Variants of a nanobody against a UPF0033 domain-containing protein

The target was a UPF0033 domain-containing protein from Campylobacterota: MNSNKTIILDVSELEAPYPLLKALEAIHELKSDETLIFIHRMSPCKLFEVIEKNSLKYEIIKDEENYFEMKIYKGKK

The starting nanobody, numbered sequentially rather than by an antibody scheme, was: QVQLVESGGGLVQAGGSLRLSCAASGLVSSLRVMAWFRRAPGKEREFVAAILLEKGLKYYADSVKGRFTISRDHAKNTVSLQMNSLRPEDTAVYYCAAQRKGGGIVVLSPKSFDYWGQGTRVTVSA

Structure prediction before any mutation:
Amino acid sequence: MNSNKTIILDVSELEAPYPLLKALEAIHELKSDETLIFIHRMSPCKLFEVIEKNSLKYEIIKDEENYFEMKIYKGKK
Amino acid sequence: QVQLVESGGGLVQAGGSLRLSCAASGLVSSLRVMAWFRRAPGKEREFVAAILLEKGLKYYADSVKGRFTISRDHAKNTVSLQMNSLRPEDTAVYYCAAQRKGGGIVVLSPKSFDYWGQGTRVTVSA
């Protein structure tokens, strides 16, 4: 069974520091069969450091004015 | 309270196409996600496709990407699933499901959905 579950975290209406705090919580709970979709108003500079330090992978889906979407997952699938 | 009614299921040959529809009624303004799940014989329900109602974002299971398209008719509170290039492995009962607003992070698994239709059967013959 291809059991990937998609989890969507849209922080576009939150102000600092809550976008990063919510992303950290979601990443901490992220399982190997899950994919996190992160949506924000802008590219999240500090989040990329967190992703690398936790050995996670990412794929930027969109990076436009006032809209940023990124897929975050573990390296197995 | 929300009611979901699926339609459009049937028997189709492999390689063929089918379009499912889900009509939502009741307190539809309380919904944030509409989705399709399916259950093959002897298996658990699995995610097929979803649409996030506020921004219109669409998500698909890997097994159906490029073949299935979810779409929404906002005026009629309906969501459709266009299924192309059907395979015998797509044989299942297809369920429409909906998730209420206010649940925090969105999770696309059966446990996170509040409303379900009765299902519509799709059979894909070899």
């Amino acid at each position: 069974m291809n059991s990937n579950k998609t989890i969507i975290l849209d922080v576009s209406e939150l102000e600092a520091p809550y976008p990063l705090l919510k992303a950290l919580e979601a990443i901490h709970e992220l399982k190997s069969d899950e994919t996190l979709i992160f949506i924000h108003r802008m590219s999240p500079c500090k989040l990329f450091e967190v992703i690398e330090k936790n050995s996670l992978k990412y794929e930027i889906i969109k990076d436009e004015e006032n809209y940023f979407e990124m897929k975050i997952y573990k390296g197995k699938k | 309270q929300v009611q979901l009614v699926e339609s459009g299921g049937g028997l189709v040959q492999a390689g063929g196409s089918l379009r499912l529809s889900c009509a939502a009624s009741g307190l539809v303004s309380s919904l944030r996600v509409m989705a399709w799940f399916r259950r093959a014989p002897g298996k658990e329900r699995e995610f097929v496709a979803a649409i996030l109602l506020e921004k219109g974002l669409k998500y698909y299971a890997d097994s159906v990407k490029g073949r299935f398209t979810i779409s929404r008719d906002h005026a009629k509170n309906t969501v459709s699933l266009q299924m192309n290039s059907l395979r015998p492995e797509d044989t299942a009962v297809y369920y429409c499901a909906a998730q209420r607003k206010g649940g925090g992070i969105v999770v696309l698994s059966p446990k996170s959905f509040d409303y379900w239709g009765q299902g519509t059967r799709v059979t894909v013959s070899a």

Every structure and binding effect described here was predicted by computation, not measured.

We begin in the binder's CDR3, with Leu108→Gly. The leucine lay against the target's Thr6 and Ile8, and its backbone hydrogen-bonded to that of Thr6. The mutant was a poorer predicted binder than the starting design, which remained our reference. It could not be placed reliably on the target. Glycine probably gave up the packing and loosened the backbone as well.

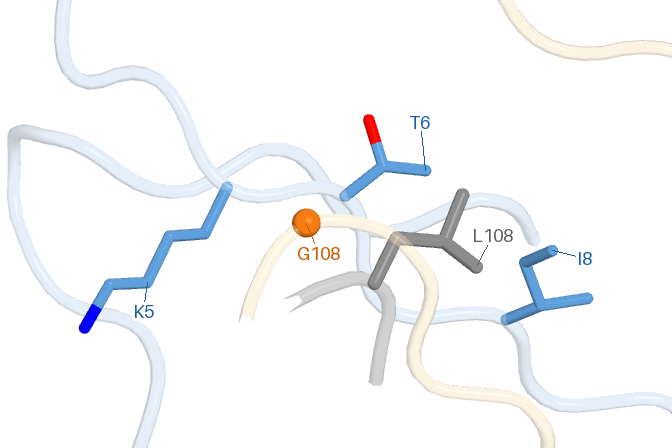
Leu108→Gly is overlaid on the reference pose, with the old residue gray, the new one orange, and target Lys5, Thr6 and Ile8 blue. Each close-up shows one of several predicted models, with close polar atoms joined by dashes; a bond that most other predictions lack is treated as absent in the text.

Leu108→Phe offered the same target residues, Thr6 and Ile8, an aromatic ring. By the model, this mutant was less likely to bind, and its position was uncertain. Taken with glycine, it suggested that the site wanted a hydrophobic group of a particular size and shape.

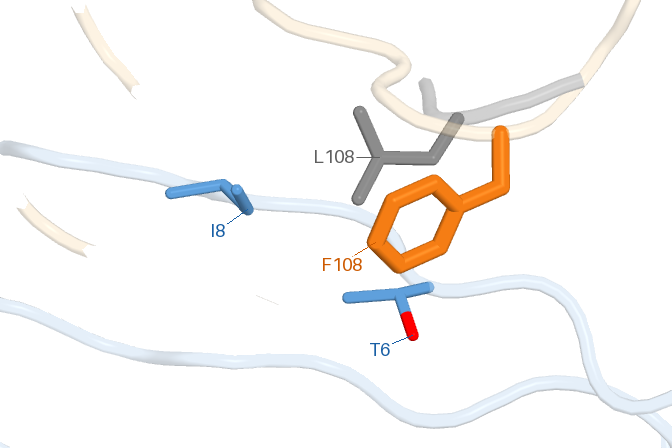
Leu108→Phe is overlaid on the reference pose beside target Thr6 and Ile8.

Now to CDR2, where Leu52→Trp came with Tyr59→Val. Both original residues touched the target's Ile8, and the tyrosine also met Ile37 and hydrogen-bonded to Glu69. The modelled interface deteriorated, leaving no trustworthy arrangement to inspect. Valine lacked the hydroxyl and tryptophan may have been too bulky, but their effects could not be separated.

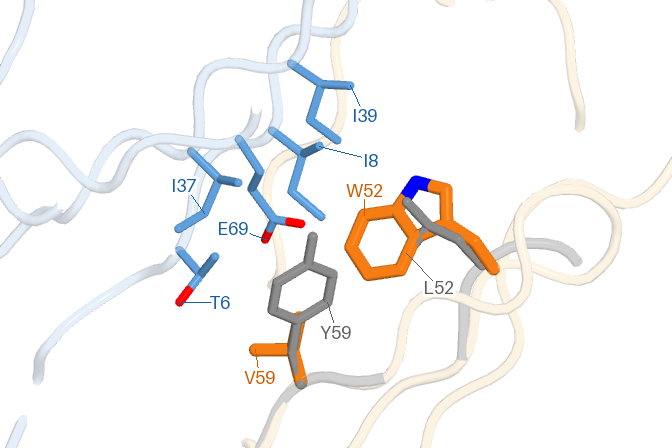
Leu52→Trp and Tyr59→Val are overlaid on the reference pose near target Ile8, Ile37 and Glu69.

Another mutant combined Leu57→Lys with Tyr59→Ser. The leucine only grazed the target's Ile39, Tyr67 and Glu69, whereas the tyrosine engaged Ile8, Ile37 and Glu69. The pair made a poorer predicted binder, without a dependable placement. Losing the tyrosine was a plausible cause shared with the previous mutant, although neither tested it alone.

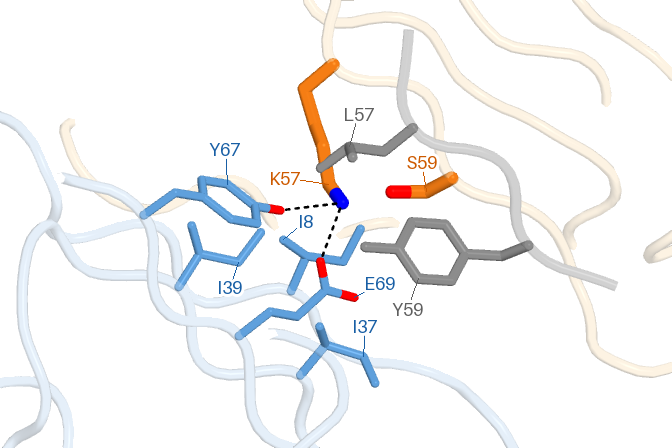
Leu57→Lys and Tyr59→Ser appear with target Ile8, Ile37, Ile39, Tyr67 and Glu69.

Back in CDR3, Val106→Gln changed a residue that met the target's Ile8 through both side-chain packing and a backbone hydrogen bond. Binding became less likely, by the model, and no clear complex emerged. A flexible, polar amide was presumably a poor partner for isoleucine.

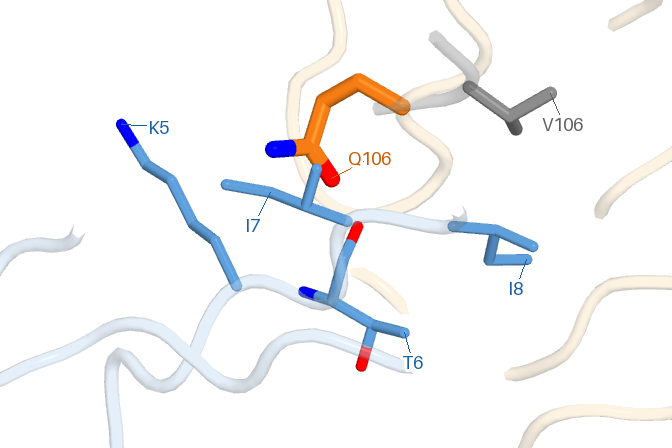
Val106→Gln is overlaid on the reference pose along target Lys5 to Ile8.

What about Val106→Leu, a longer hydrocarbon facing the target's Ile8? The modelled interface deteriorated, and the binder's position was again unresolved. Hydrophobicity alone seemed insufficient. Valine branches at its beta carbon, which favors an extended strand, and leucine, branching farther out, may have suited the backbone pairing less well.

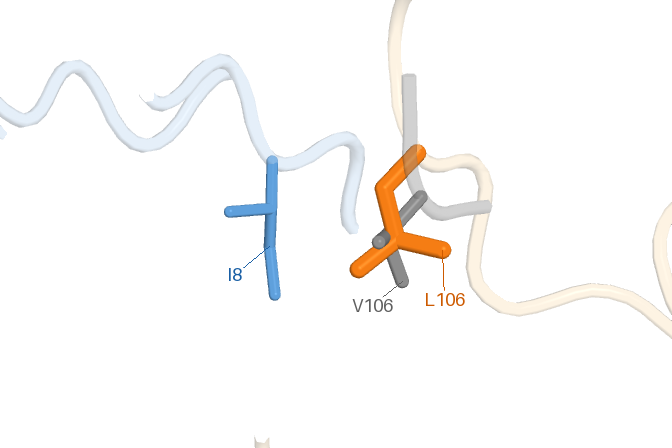
Val106→Leu is shown beside target Ile8.

Lys55→Arg altered a CDR2 residue that formed a salt bridge with the target's Asp10 and a hydrogen bond with Ser12. The result was a poorer predicted binder whose contacts could not be read with confidence. Since the charge was preserved, arginine's longer reach or broader tip may have fitted badly.

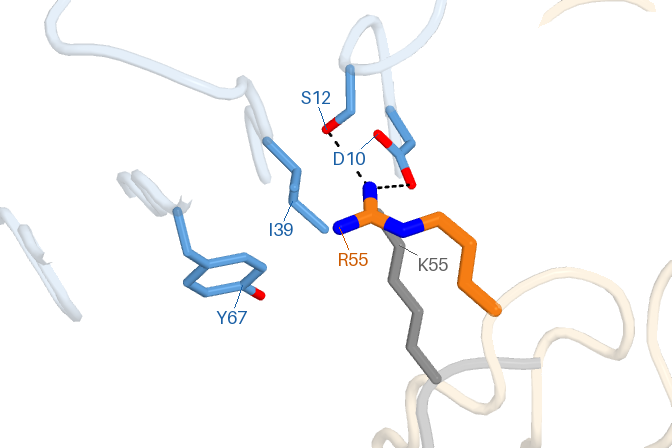
Lys55→Arg appears with target Asp10, Ser12, Ile39 and Tyr67.

Ile105→Val and Val106→Pro were made together. The isoleucine had rested on the target's Ile7 and Leu9, and the valine had paired with Ile8. This mutant was less likely to bind, by the model, and had no convincing placement. Proline has no backbone amide hydrogen and may have disrupted strand pairing, though shortening residue 105 could have contributed.

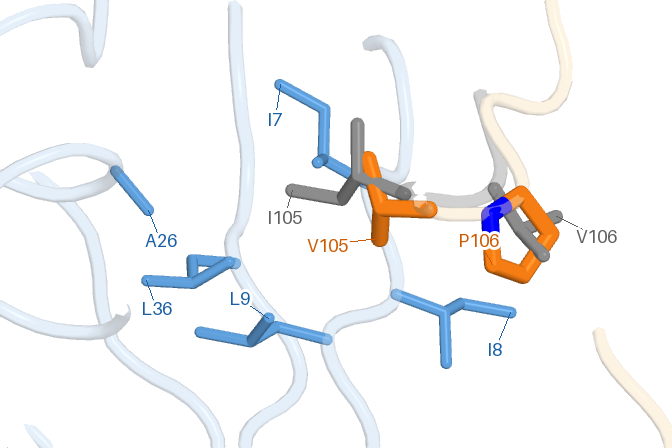
Ile105→Val and Val106→Pro are overlaid on the reference pose near target Ile7, Ile8 and Leu9.

Farther along CDR3, Ser109→Ala removed a hydroxyl from a residue lying against the target's Lys5. The modelled interface improved, and this mutant became the reference. Alanine touched the same lysine, so the contacts did not explain the gain. Perhaps a methyl group better suited the lysine's hydrocarbon stem.

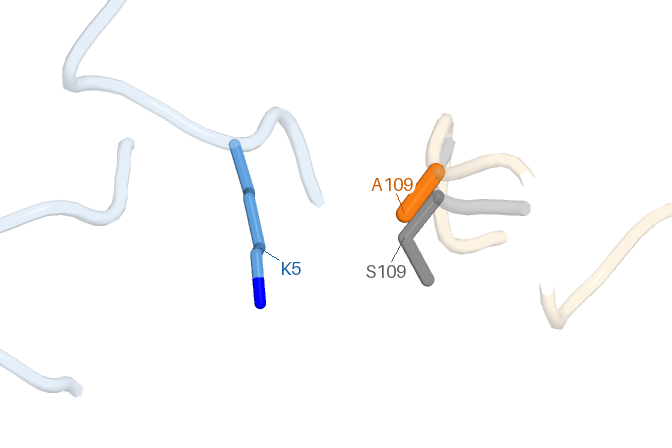
Ser109→Ala is shown beside target Lys5.

On that background came Glu54→Lys and Val106→Ile. The glutamate, in CDR2, sat near the target's similarly charged Glu13, while the valine paired with Ile8. The mutant was a better predicted binder, and both substitutions entered the reference. Lys54 formed a salt bridge with target Glu13. Ile106 kept the backbone bond and packing with target Ile8, although the binder's Ile105 lost a contact with that residue. Turning repulsion into attraction was an appealing explanation, and isoleucine preserved beta branching, but neither substitution could be credited alone.

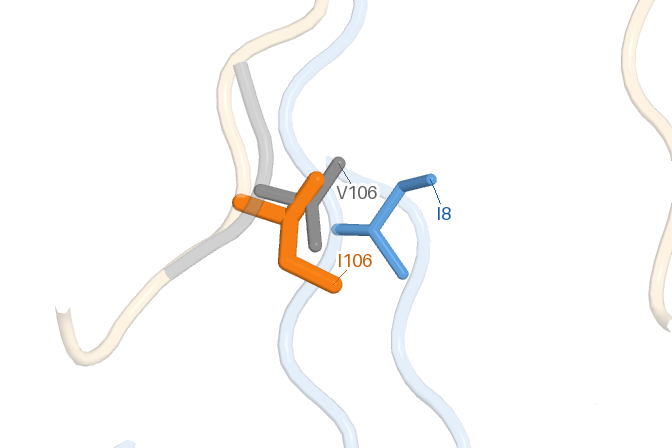
Val106→Ile is shown beside target Ile8.

Val107→His replaced a CDR3 side chain that leaned on the target's Lys5 and Ile7. By the model, the mutant was far less likely to bind. Histidine retained Ile7 but not Lys5. The binder's Ala109 also lost Lys5, while its Ile105 gained a contact with target Ala26. The larger, more polar ring may have unsettled this end of the paired strands.

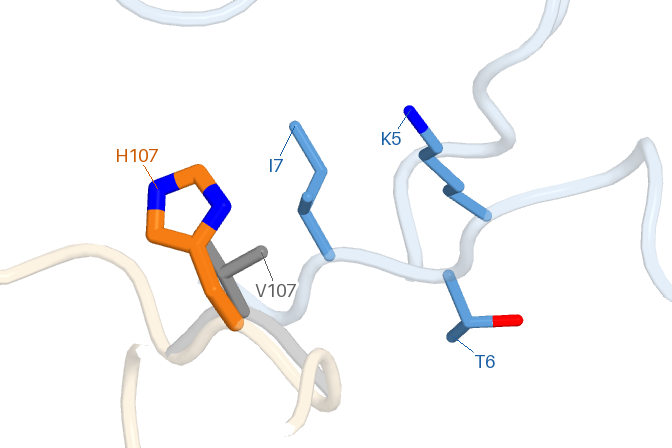
Val107→His appears with target Lys5, Thr6 and Ile7.

Gly104→Asn added a side chain at a CDR3 position with no consistent target contact. Binding became more likely, by the model, and the substitution was carried into the reference. Asn104 paired its backbone with that of the target's Asp10, and its side chain also hydrogen-bonded to the Asp10 backbone. The binder's Ile105 lost its packing against target Ile7, but extending the strand pairing apparently outweighed that.

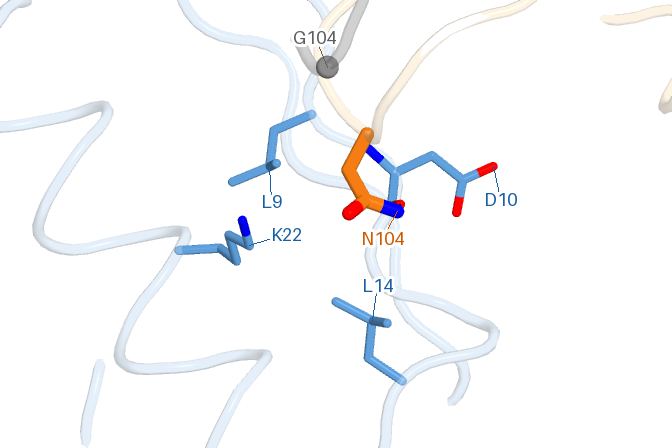
Gly104→Asn appears with target Leu9, Asp10, Leu14 and Lys22.

Next, Tyr59→His was paired with Val107→Ile. The tyrosine covered the target's Ile8 and Ile37 and bonded to Glu69, and the valine touched Lys5 and Ile7. The modelled interface deteriorated sharply. Histidine kept the packing but lost the Glu69 bond, while isoleucine kept Ile7 but lost Lys5. Either loss, or both, could have mattered.

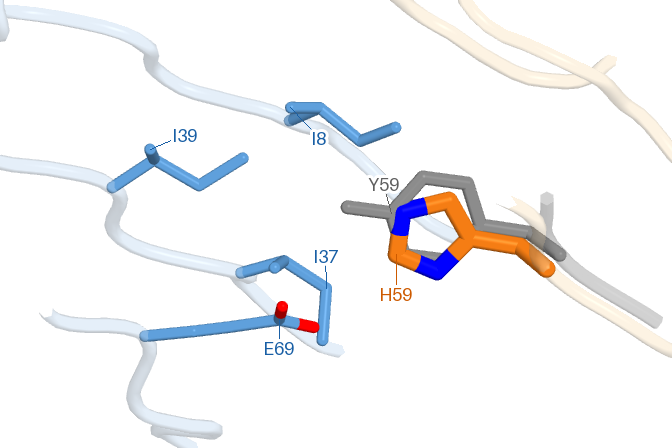
Tyr59→His appears with target Ile8, Ile37, Ile39 and Glu69.

Ile106→Asn and Leu108→Thr changed residues whose backbones paired with the target's Ile8 and Thr6, respectively, and whose side chains both met Ile8. This was a much poorer predicted binder, for which no reliable complex was found. Polar replacements probably stripped hydrophobic cover from the target strand, in keeping with the earlier single substitutions at these positions.

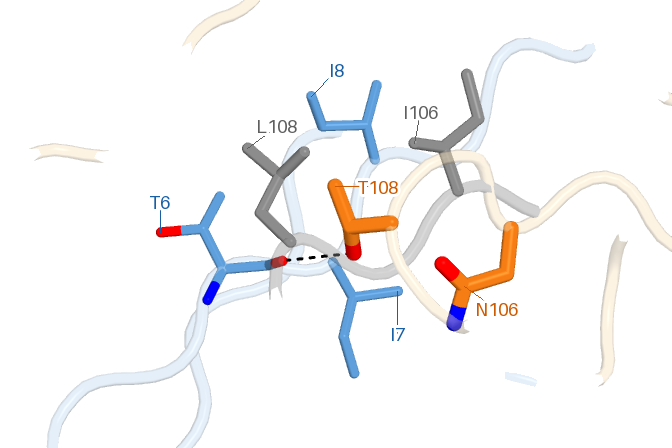
Ile106→Asn and Leu108→Thr appear with target Thr6, Ile7 and Ile8.

Lys55→Leu put a hydrocarbon where an amino group had reached the target's Asp10 and Ser12. The model made this mutant far less likely to bind. Leucine found no lasting contact with the target. Together with the arginine result, this suggested that both the charge and the shape of lysine mattered.

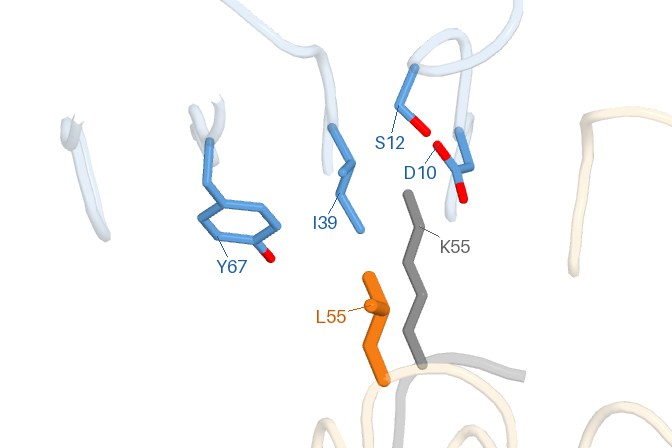
Lys55→Leu appears with target Asp10, Ser12, Ile39 and Tyr67.

Leu57→Asp came with Ile105→Val. In the reference, the leucine now rested on the target's Tyr67, and the isoleucine on Leu9. The modelled interface deteriorated. Aspartate hydrogen-bonded to Tyr67 but brought negative charge close to target Glu69, and valine only brushed Ile7, Ile8 and Leu9. The binder's Lys55 also lost its bonds to target Asp10 and Ser12. Repulsion, thinner packing and those lost bonds may all have played a part.

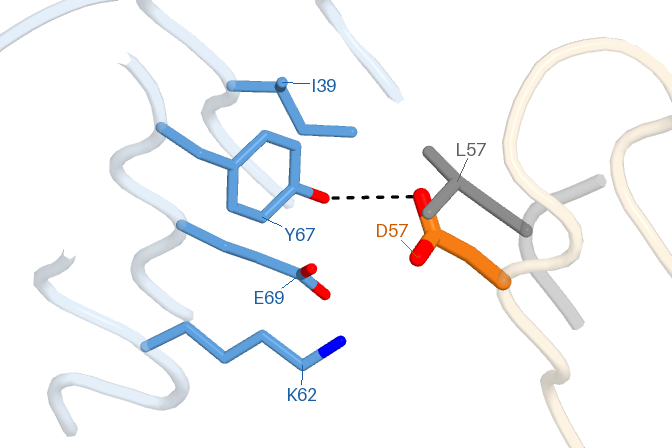
Leu57→Asp appears with target Ile39, Lys62, Tyr67 and Glu69.

Consider Val107→Thr, which exchanged a methyl for a hydroxyl in the side chain touching the target's Lys5 and Ile7. It gave a much poorer predicted binder. Threonine made only glancing contact with target Thr6 and Ile7, the binder's Leu108 lost its backbone bond to Thr6, and its Ala109 came away from Lys5. Because threonine and valine are so alike in shape, polarity was the likely problem, as it may have been with histidine.

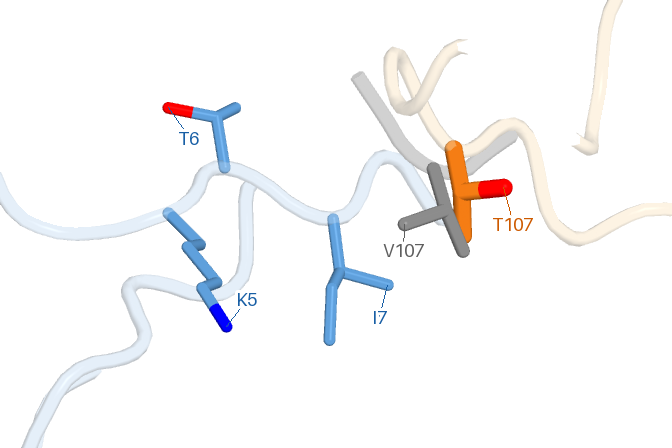
Val107→Thr appears with target Lys5, Thr6 and Ile7.

Lys55→His and Leu108→Asn involved both loops, replacing the partner of the target's Asp10 and Ser12 and the leucine over Thr6 and Ile8. Binding was far less likely, by the model, and the geometry remained uncertain. Histidine is short and mostly neutral, and asparagine is polar, so each plausibly removed something useful.

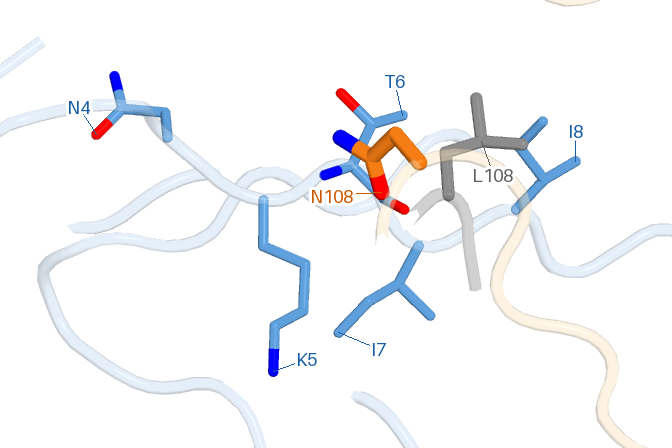
Leu108→Asn is overlaid on the reference pose along target Asn4 to Ile8.

Asn104→Gly was combined with Ala109→Tyr. The asparagine had bonded to the backbone of the target's Asp10, and the alanine had touched Lys5. The modelled interface deteriorated greatly, with no credible placement. Glycine had already fared worse than asparagine at this position, and tyrosine may have added crowding, though its share was unknown.

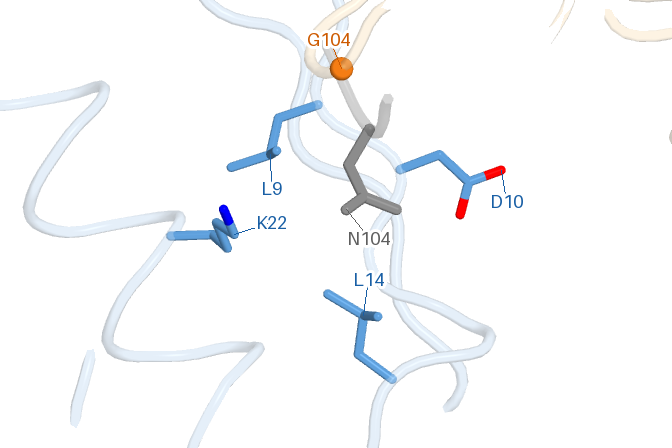
Asn104→Gly appears with target Leu9, Asp10, Leu14 and Lys22.

The best design of the series therefore carried Glu54→Lys, Gly104→Asn, Val106→Ile and Ser109→Ala. It was a far better predicted binder than the start, with an interface modelled at moderate confidence.

Its sequence was: QVQLVESGGGLVQAGGSLRLSCAASGLVSSLRVMAWFRRAPGKEREFVAAILLKKGLKYYADSVKGRFTISRDHAKNTVSLQMNSLRPEDTAVYYCAAQRKGGNIIVLAPKSFDYWGQGTRVTVSA

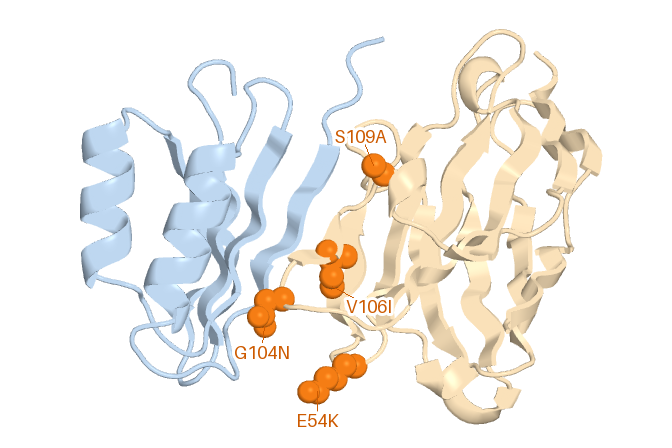
The whole complex shows the target in pale blue and the binder in pale orange, with side chains that differ from the start as orange spheres.

So what did this target want? The predictions favored a CDR3 running alongside the target's strand from Lys5 to Asp10, with binder residues 104, 106 and 108 pairing backbone to backbone with Asp10, Ile8 and Thr6. They preferred asparagine to glycine at 104, a beta-branched hydrocarbon at 106, valine at 107, leucine at 108, and alanine to serine at 109. Isoleucine at 105 covered target Leu9, although it was never varied alone.

In CDR2, they favored lysine at 55 for the target's Asp10 and Ser12. On the less direct evidence of paired substitutions, they also favored lysine at 54 opposite Glu13, leucines at 52 and 57 against Ile8 and Tyr67, and tyrosine at 59, with its ring on Ile8 and Ile37 and its hydroxyl at Glu69.

The things to avoid, by these predictions, were polar side chains at binder positions 106 to 108, glycine and probably proline within that stretch, and probably acidic residues facing the target's Glu13 or Glu69. Even conservative exchanges, such as leucine at 106 or arginine at 55, made poorer predicted binders, so shape appeared to matter alongside hydrophobicity and charge.